# Side-chain changes in a nanobody designed against a MarR family regulator

The target is a MarR family transcriptional regulator from the Asgard group, possibly a single domain of it. The site combines its N-terminal segment, a helix with the adjoining loop and strand, and its C-terminal tail.

Target sequence: MFAGILRSLPPSANFVFYVLDRLGPLPRHRLLDETNLPDRTLGYALEALLKMGLVTKMLDEKDARIRIYDIPSPIIIQA

Starting nanobody: QVQLVESGGGLVQAGGSLRLSCAASGFTHKITAYWWYRQAPGKEREWVAAILTDGPKTWYADSVKGRFTISRDNAKNTVYLQMNSLKPEDTAVYYCNVVVVDDDGFTEHYWGQGTQVTVSA

Computed backbone of the complex, before any changes:
């Protein structure tokens, strides 16, 4: 569990992580809707989470222009 | 190609120390963070420590605070875990994890093969 790490990140990053933990993978526009954060604030939150590797960014399988954000599995998959 | 080389594991008596290393090579994008994880027999993998590459920020699991120290050498793309005051419950396979962010902001995780740490009573 990453609670201690999340508390040292911006509160917006904490909230974005919480939303993804509850709702699963979401495109960016859904994160805006679900968090009601300003666009710039969501961008900073996602950057912090991505830098730490707490969230991953993926392309949508049906539309590669859409970015999907997700929490990587807590179960570690070795290559 | 991307490679991670872990070293420093082994058998040690309780109260002893070990230093793990994980050297990363073959990356063309920015490494932004390093993690150490461990997995004990019959247990789920758990994070142990994390460090950012662009500042002094570090994190530790409560079970290792005050005993373990994570550090890195950006010039060598290497992360270390100094493990002091080792206990039998620290026995596990230790994995390094490297976080890489590409120019488009996509994040990838790379895992080492793991190194066994065994702490005898």
């Amino acid at each position: 569990m990453f609670a201690g790490i999340l508390r040292s990140l911006p509160p917006s990053a904490n909230f974005v992580f919480y939303v993804l933990d509850r709702l699963g993978p979401l495109p960016r526009h859904r994160l805006l809707d679900e968090t009601n954060l300003p666009d710039r604030t969501l961008g900073y939150a996602l950057e912090a989470l991505l830098k730490m590797g707490l969230v991953t960014k993926m392309l949508d399988e049906k539309d590669a222009r859409i970015r999907i954000y997700d929490i990587p599995s807590p179960i570690i998959i070795q290559a | 190609q991307v490679q991670l080389v872990e070293s420093g594991g082994g058998l040690v008596q309780a109260g002893g120390s070990l230093r793990l290393s994980c050297a990363a090579s073959g990356f063309t994008h920015k490494i932004t963070a390093y993690w150490w994880y461990r997995q004990a027999p019959g247990k789920e993998r758990e994070w142990v420590a994390a460090i950012l590459t662009d500042g002094p920020k570090t994190w530790y699991a409560d079970s290792v605070k005050g005993r373990f120290t994570i550090s890195r050498d950006n010039a060598k793309n290497t992360v270390y875990l100094q493990m002091n005051s080792l206990k039998p419950e620290d026995t596990a396979v230790y994995y390094c994890n490297v976080v890489v962010v590409d120019d488009d902001g996509f994040t990838e995780h790379y895992w080492g093969q793991g190194t066994q740490v065994t702490v005898s009573a």

Each chain is numbered sequentially, without an antibody numbering scheme. All structures and binding outcomes here are computer predictions, not measurements.

At the outset, binder Trp35, Trp47 and Trp59 cover a nonpolar patch formed by target Phe2, Ile5, Met52 and Leu54. Binder Thr32 and Asp54 meet target Lys51, while CDR3 runs along target Leu50 to Leu59. Each mutant is made from the running best and compared with it.

## Thr32→Asn

Once Thr32→Asn is made in CDR1, the binder is predicted to grip the target more loosely. Threonine rests against target Lys51 and hydrogen-bonds to its backbone. Asparagine keeps the packing but loses the bond, perhaps because its amide cannot sit where the hydroxyl does. The starting design remains the running best.

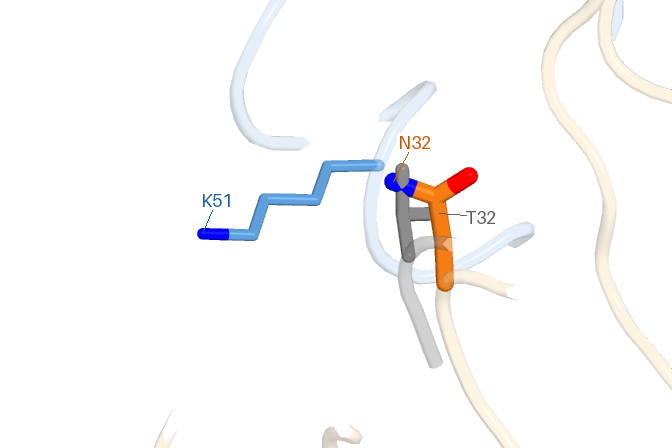
Thr32→Asn beside target Lys51, with the old side chain gray, the new one orange and target residues blue. Dashes in these pictures mark polar contacts in a single prediction; a bond that most other predictions lack is treated as absent in the text.

## Asp54→Asn and Phe106→Lys

The variant with Asp54→Asn in CDR2 and Phe106→Lys in CDR3 is predicted to bind less strongly. Neutral asparagine gives up the salt bridge to target Lys51. The phenyl ring lies across target Lys57, Met58, Leu59 and Arg67, whereas lysine only grazes the strand and may be repelled by its positive charges. The pose shifts, either change could be responsible, and neither is kept.

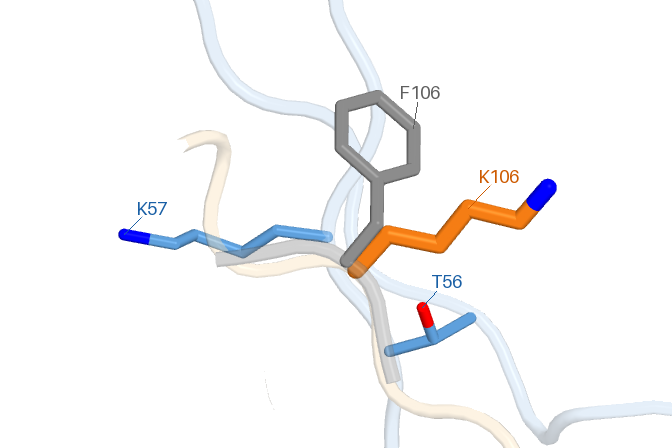
Phe106→Lys near target Thr56 and Lys57, with the old binder superposed on the new pose.

## Gly105→Arg

Modeling suggests that, upon Gly105→Arg in CDR3, the binder gains affinity. Glycine hardly reaches the target, but arginine lies against target Leu59. The backbones of binder Asp103 and Asp104 form new hydrogen bonds to target Lys57 and Arg67, respectively, although binder Phe106 loses much of its packing. Replacing a flexible glycine may help to order the loop. This mutant becomes the running best.

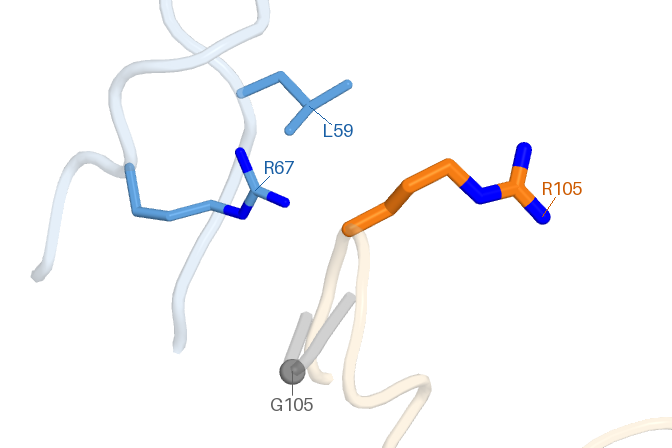
Gly105→Arg with target Leu59 and Arg67, the old binder superposed on the new pose.

## Val101→Leu

The predicted effect of Val101→Leu on binding is neutral. The longer CDR3 side chain reaches target Leu50 and Lys51, where valine only brushes Leu50, and binder Arg105 forms a salt bridge with target Glu47. However, the loop loses several backbone hydrogen bonds while gaining one, which may cancel the benefit. The change is not kept.

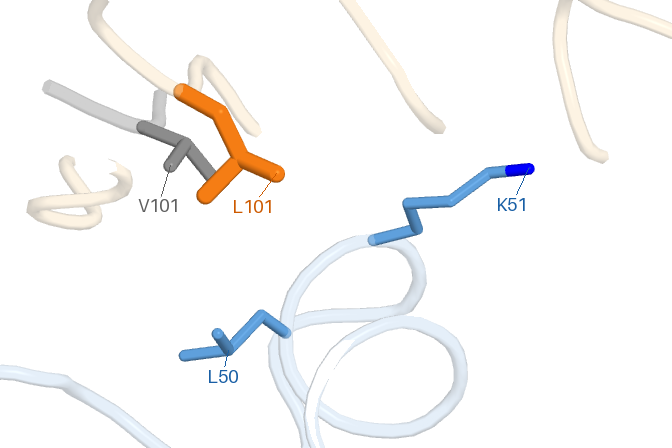
Val101→Leu beside target Leu50 and Lys51.

## Ala33→Glu and Phe106→Tyr

With Ala33→Glu in CDR1 and Phe106→Tyr in place, the binder is expected to hold the target far more loosely. The complex cannot be modeled reliably, so contacts offer no explanation. Binder Ala33 sits near target Lys51 and Met52, where a larger, charged side chain might not fit, but the tyrosine cannot be excluded as a cause. Both are discarded.

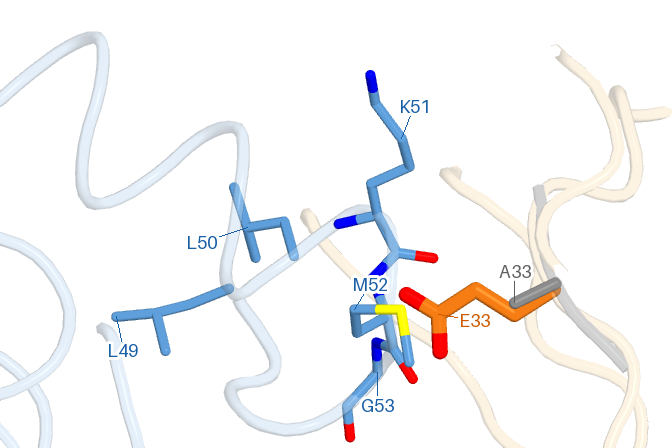
Ala33→Glu near target Leu50, Lys51, Met52 and Gly53, with the mutant superposed on the earlier pose.

## Thr32→Ile

The Thr32→Ile variant is predicted to bind much less strongly. Isoleucine is branched like threonine but has no hydroxyl for the backbone of target Lys51, and it makes only marginal contact. The pose shifts, and binder Trp35 and Leu52 lose their packing against target Met52. Together with the asparagine result, this suggests that the threonine hydrogen bond helps to position the nanobody. Thr32 stays.

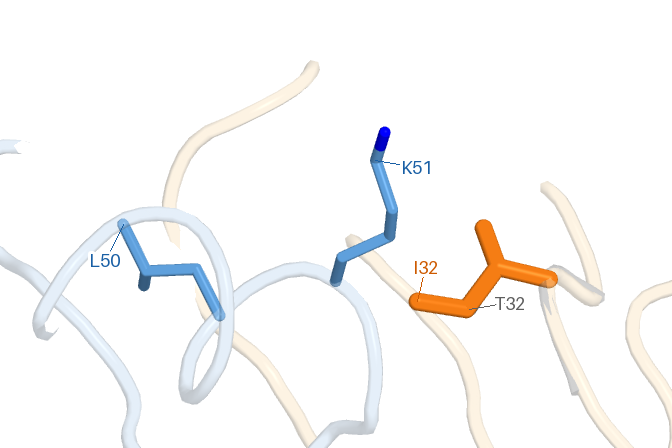
Thr32→Ile near target Leu50 and Lys51, with the old binder superposed on the new pose.

## Asp102→Trp and His109→Ser

In the model, the CDR3 changes Asp102→Trp and His109→Ser cost the binder affinity. Aspartate only skims target Lys57, and tryptophan finds no lasting partner. Histidine hydrogen-bonds to the backbone of target Gly53 and lies against that residue and target Pro72, contacts that the shorter serine loses. This is a plausible cause, though not an isolated one, and the pair is dropped.

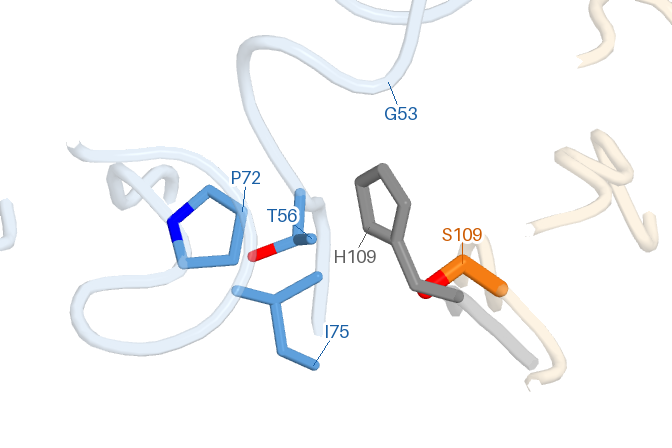
His109→Ser with target Gly53, Thr56, Pro72 and Ile75.

## Pro56→Gly and Thr107→Pro

The computed effect of Pro56→Gly in CDR2 with Thr107→Pro in CDR3 is strongly unfavorable. Binder position 56 makes no stable contact in either form. Thr107 pairs its backbone with that of target Lys57, whereas proline, which has no amide hydrogen, only packs against target Leu50 and Thr56. The backbone bonds of binder Asp103 and Asp104 and the salt bridge of binder Asp54 also disappear. Proline may disrupt the loop's fit to the strand, and neither change is retained.

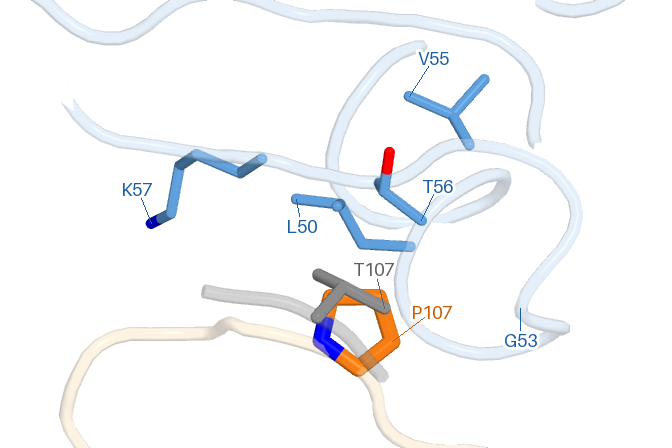
Thr107→Pro among target Leu50, Val55, Thr56 and Lys57.

## Ala50→Val and Val101→Leu

Once Ala50→Val in CDR2 joins Val101→Leu, the binder is predicted to grip more tightly. Valine reaches target Met52, which alanine scarcely meets. Leucine again contacts target Leu50 and Lys51, and binder Arg105 again pairs with target Glu47. Because leucine alone is predicted to be neutral, the gain probably depends on valine filling space beside the methionine, by itself or in concert with leucine. Both changes enter the running best.

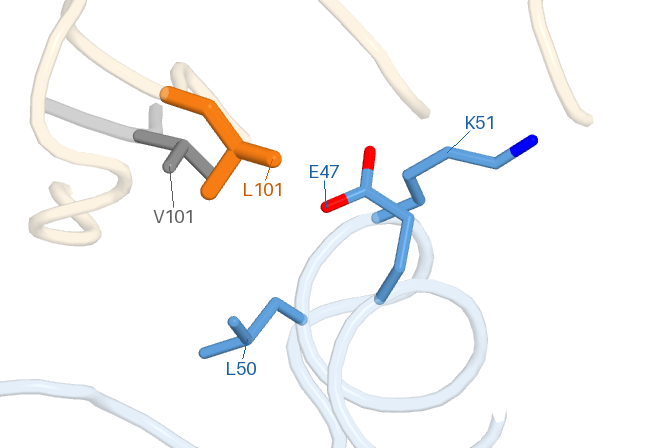
Val101→Leu with target Glu47, Leu50 and Lys51.

## Asp103→Glu and Thr107→Asn

The variant carrying Asp103→Glu and Thr107→Asn in CDR3 is expected to bind more strongly. Neither acid at binder position 103 holds a steady contact. Threonine at this stage only rests on target Thr56, whereas asparagine lies against target Leu50 and hydrogen-bonds to the backbones of target Leu50 and Val55. An amide suits such exposed main-chain groups and is the likelier contributor, though it is not tested alone. The pair is carried forward.

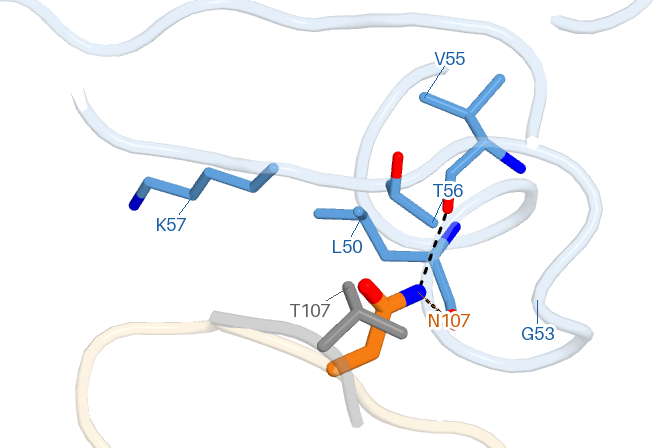
Thr107→Asn among target Leu50, Gly53, Val55 and Thr56.

## Pro56→Gly and Arg105→Asn

Modeling indicates that the binder retains its affinity upon Pro56→Gly and Arg105→Asn. Binder position 56 still lacks a partner. The salt bridges to target Glu47 and Lys51 are both lost, while binder Leu101 regains contact with target Leu50. The tolerance of Gly56 here points to Pro107 as the likelier cause of the earlier large loss. The running best is unchanged.

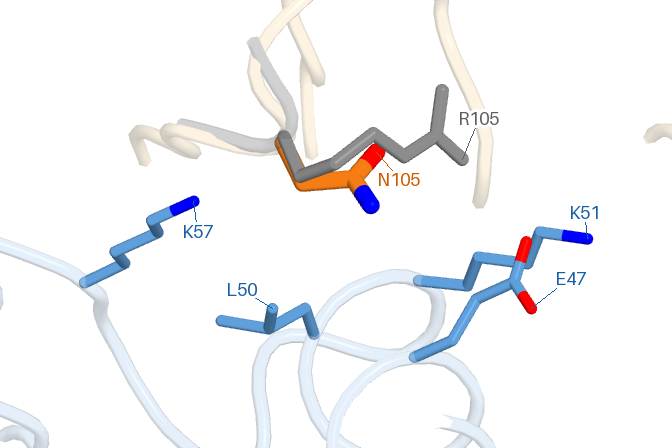
Arg105→Asn near target Glu47, Leu50, Lys51 and Lys57.

## Leu101→Asp and Arg105→Gly

For Leu101→Asp with Arg105→Gly, the predicted effect on binding is unfavorable. Aspartate gives up leucine's packing on target Lys51 and forms no steady salt bridge in return. Glycine loses the link to target Glu47 and may loosen the loop again. The two effects cannot be separated, and both changes are set aside.

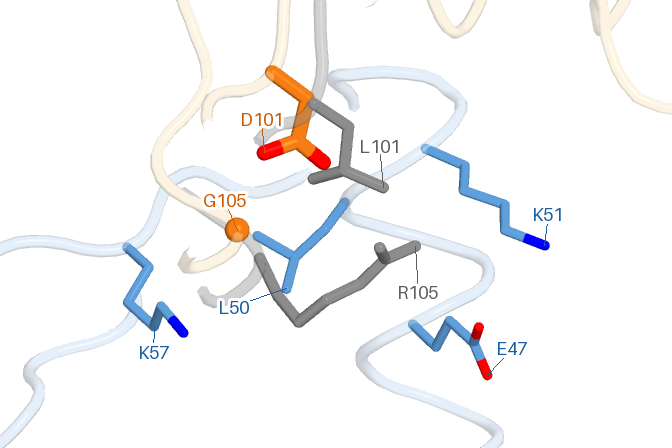
Arg105→Gly and Leu101→Asp near target Glu47, Leu50, Lys51 and Lys57.

## Thr53→Val and Arg105→Asn

After Thr53→Val in CDR2 and Arg105→Asn, the binder is expected to grip about as tightly as the running best. Binder position 53 has no lasting contact with either side chain. The salt bridge to target Glu47 again goes without apparent cost, and binder Leu101 moves its packing from target Lys51 to Leu50. Neither change is adopted.

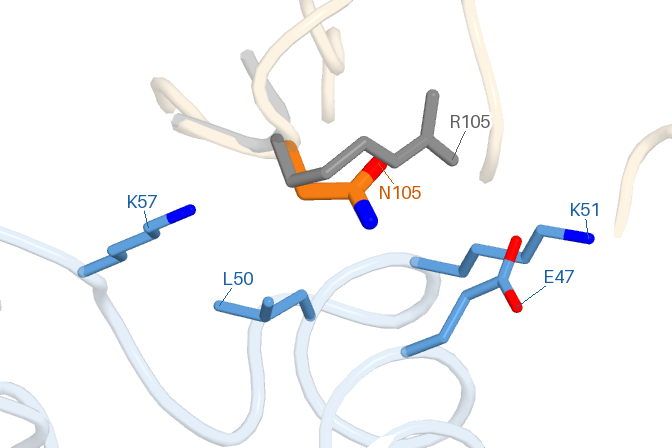
Arg105→Asn with target Glu47, Leu50, Lys51 and Lys57.

## Ala33→Ser and Val50→Ala

The variant with Ala33→Ser and Val50→Ala is predicted to bind about as strongly as the running best. Alanine at binder position 50 largely withdraws from target Met52, but serine now rests against that methionine and hydrogen-bonds to the backbone of target Lys51. The serine may compensate, or valine may matter little in this background. The pair is not kept.

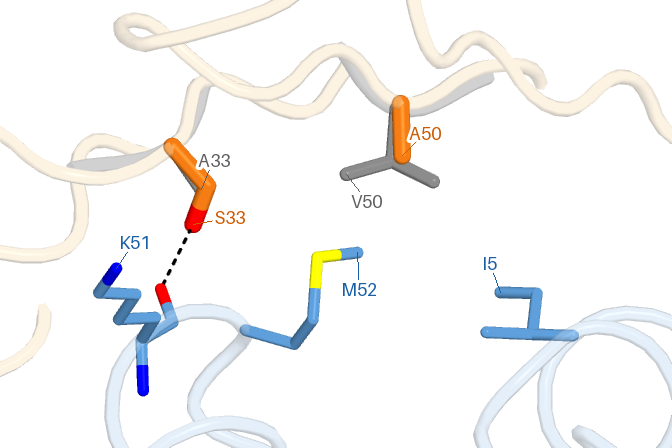
Ala33→Ser and Val50→Ala with target Ile5, Lys51 and Met52.

## Gly55→Pro and Arg105→Asn

Modeled affinity holds steady upon Gly55→Pro in CDR2 and Arg105→Asn. Neither glycine nor proline engages the target, but the neighboring binder Asp54 trades its salt bridge with target Lys51 for a backbone hydrogen bond. Asparagine once more gives up the pairing with target Glu47. Neither charge pair appears essential, and the running best stands.

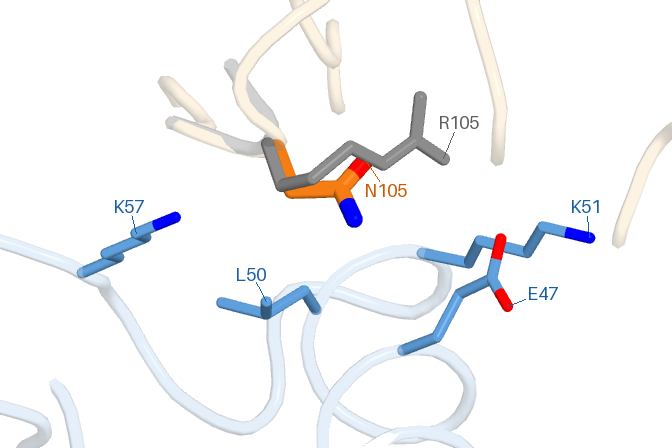
Arg105→Asn beside target Glu47, Leu50, Lys51 and Lys57.

## Arg105→Leu

The computed effect of Arg105→Leu on binding is negligible. Leucine loses the salt bridge and only brushes target Glu47, Leu50 and Lys57, while binder Leu101 picks up target Leu50. Since charged, polar and nonpolar side chains all serve here, the original gain may owe more to removing glycine than to adding charge. Arginine is retained.

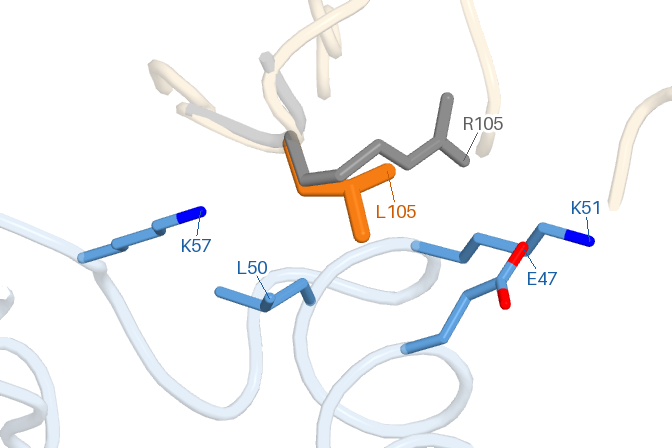
Arg105→Leu near target Glu47, Leu50, Lys51 and Lys57.

## Trp59→Phe and Asp104→Tyr

With Trp59→Phe in CDR2 and Asp104→Tyr in CDR3, the predicted grip is about as tight as before. Phenylalanine still covers target Ile5, Ser8 and Met52, losing the hydrogen bond to Ser8. Tyrosine preserves the bond from the binder's backbone to target Lys57, which needs no particular side chain. Aromatic coverage and loop placement seem sufficient at these positions. Neither change is carried forward.

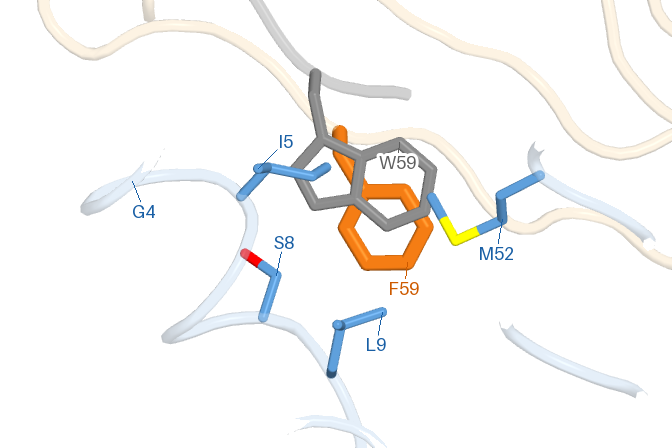
Trp59→Phe against target Gly4, Ile5, Ser8, Leu9 and Met52.

## The resulting design

The best design overall carries Ala50→Val, Val101→Leu, Asp103→Glu, Gly105→Arg and Thr107→Asn. It is predicted to bind far better than the starting nanobody, and its interface is modeled with confidence.

Final sequence: QVQLVESGGGLVQAGGSLRLSCAASGFTHKITAYWWYRQAPGKEREWVAVILTDGPKTWYADSVKGRFTISRDNAKNTVYLQMNSLKPEDTAVYYCNVVVLDEDRFNEHYWGQGTQVTVSA

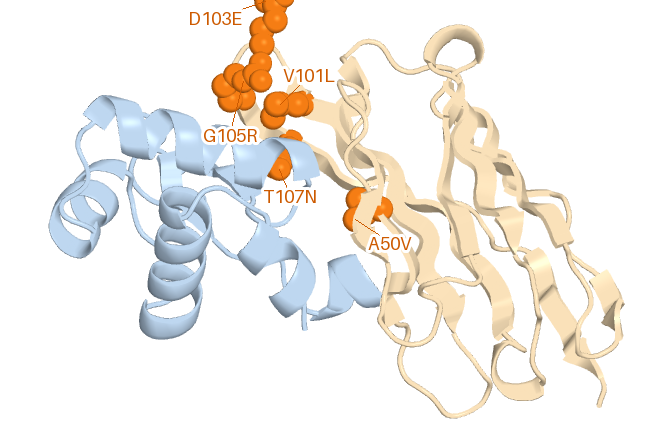
The final complex, with the target pale blue, the binder pale orange and the side chains that differ from the start as orange spheres.

## What the target asks of a binder

The predictions favor nonpolar cover over target Phe2, Ile5, Met52 and Leu54. Binder Trp35 and Trp47 supply much of it, although neither is varied here, together with an aromatic ring at 59 and nonpolar residues at 50, 52 and 99. Nearby, binder Leu101 meets target Lys51, and binder Phe106 lies across the target strand.

They also favor polar side chains that reach the target's backbone: binder Thr32 at target Lys51, binder Asn107 at target Leu50 and Val55, and binder His109 at target Gly53. The evidence is most direct for Thr32, since the other two vary only in pairs. Binder position 105 accepts arginine, asparagine or leucine, and the salt bridges to target Glu47 and Lys51 appear dispensable.

The predictions argue against asparagine or isoleucine at binder position 32 and glycine at 105. With less certainty, because each occurs alongside another change, they disfavor glutamate at 33, aspartate at 101, lysine at 106, proline at 107 and serine at 109.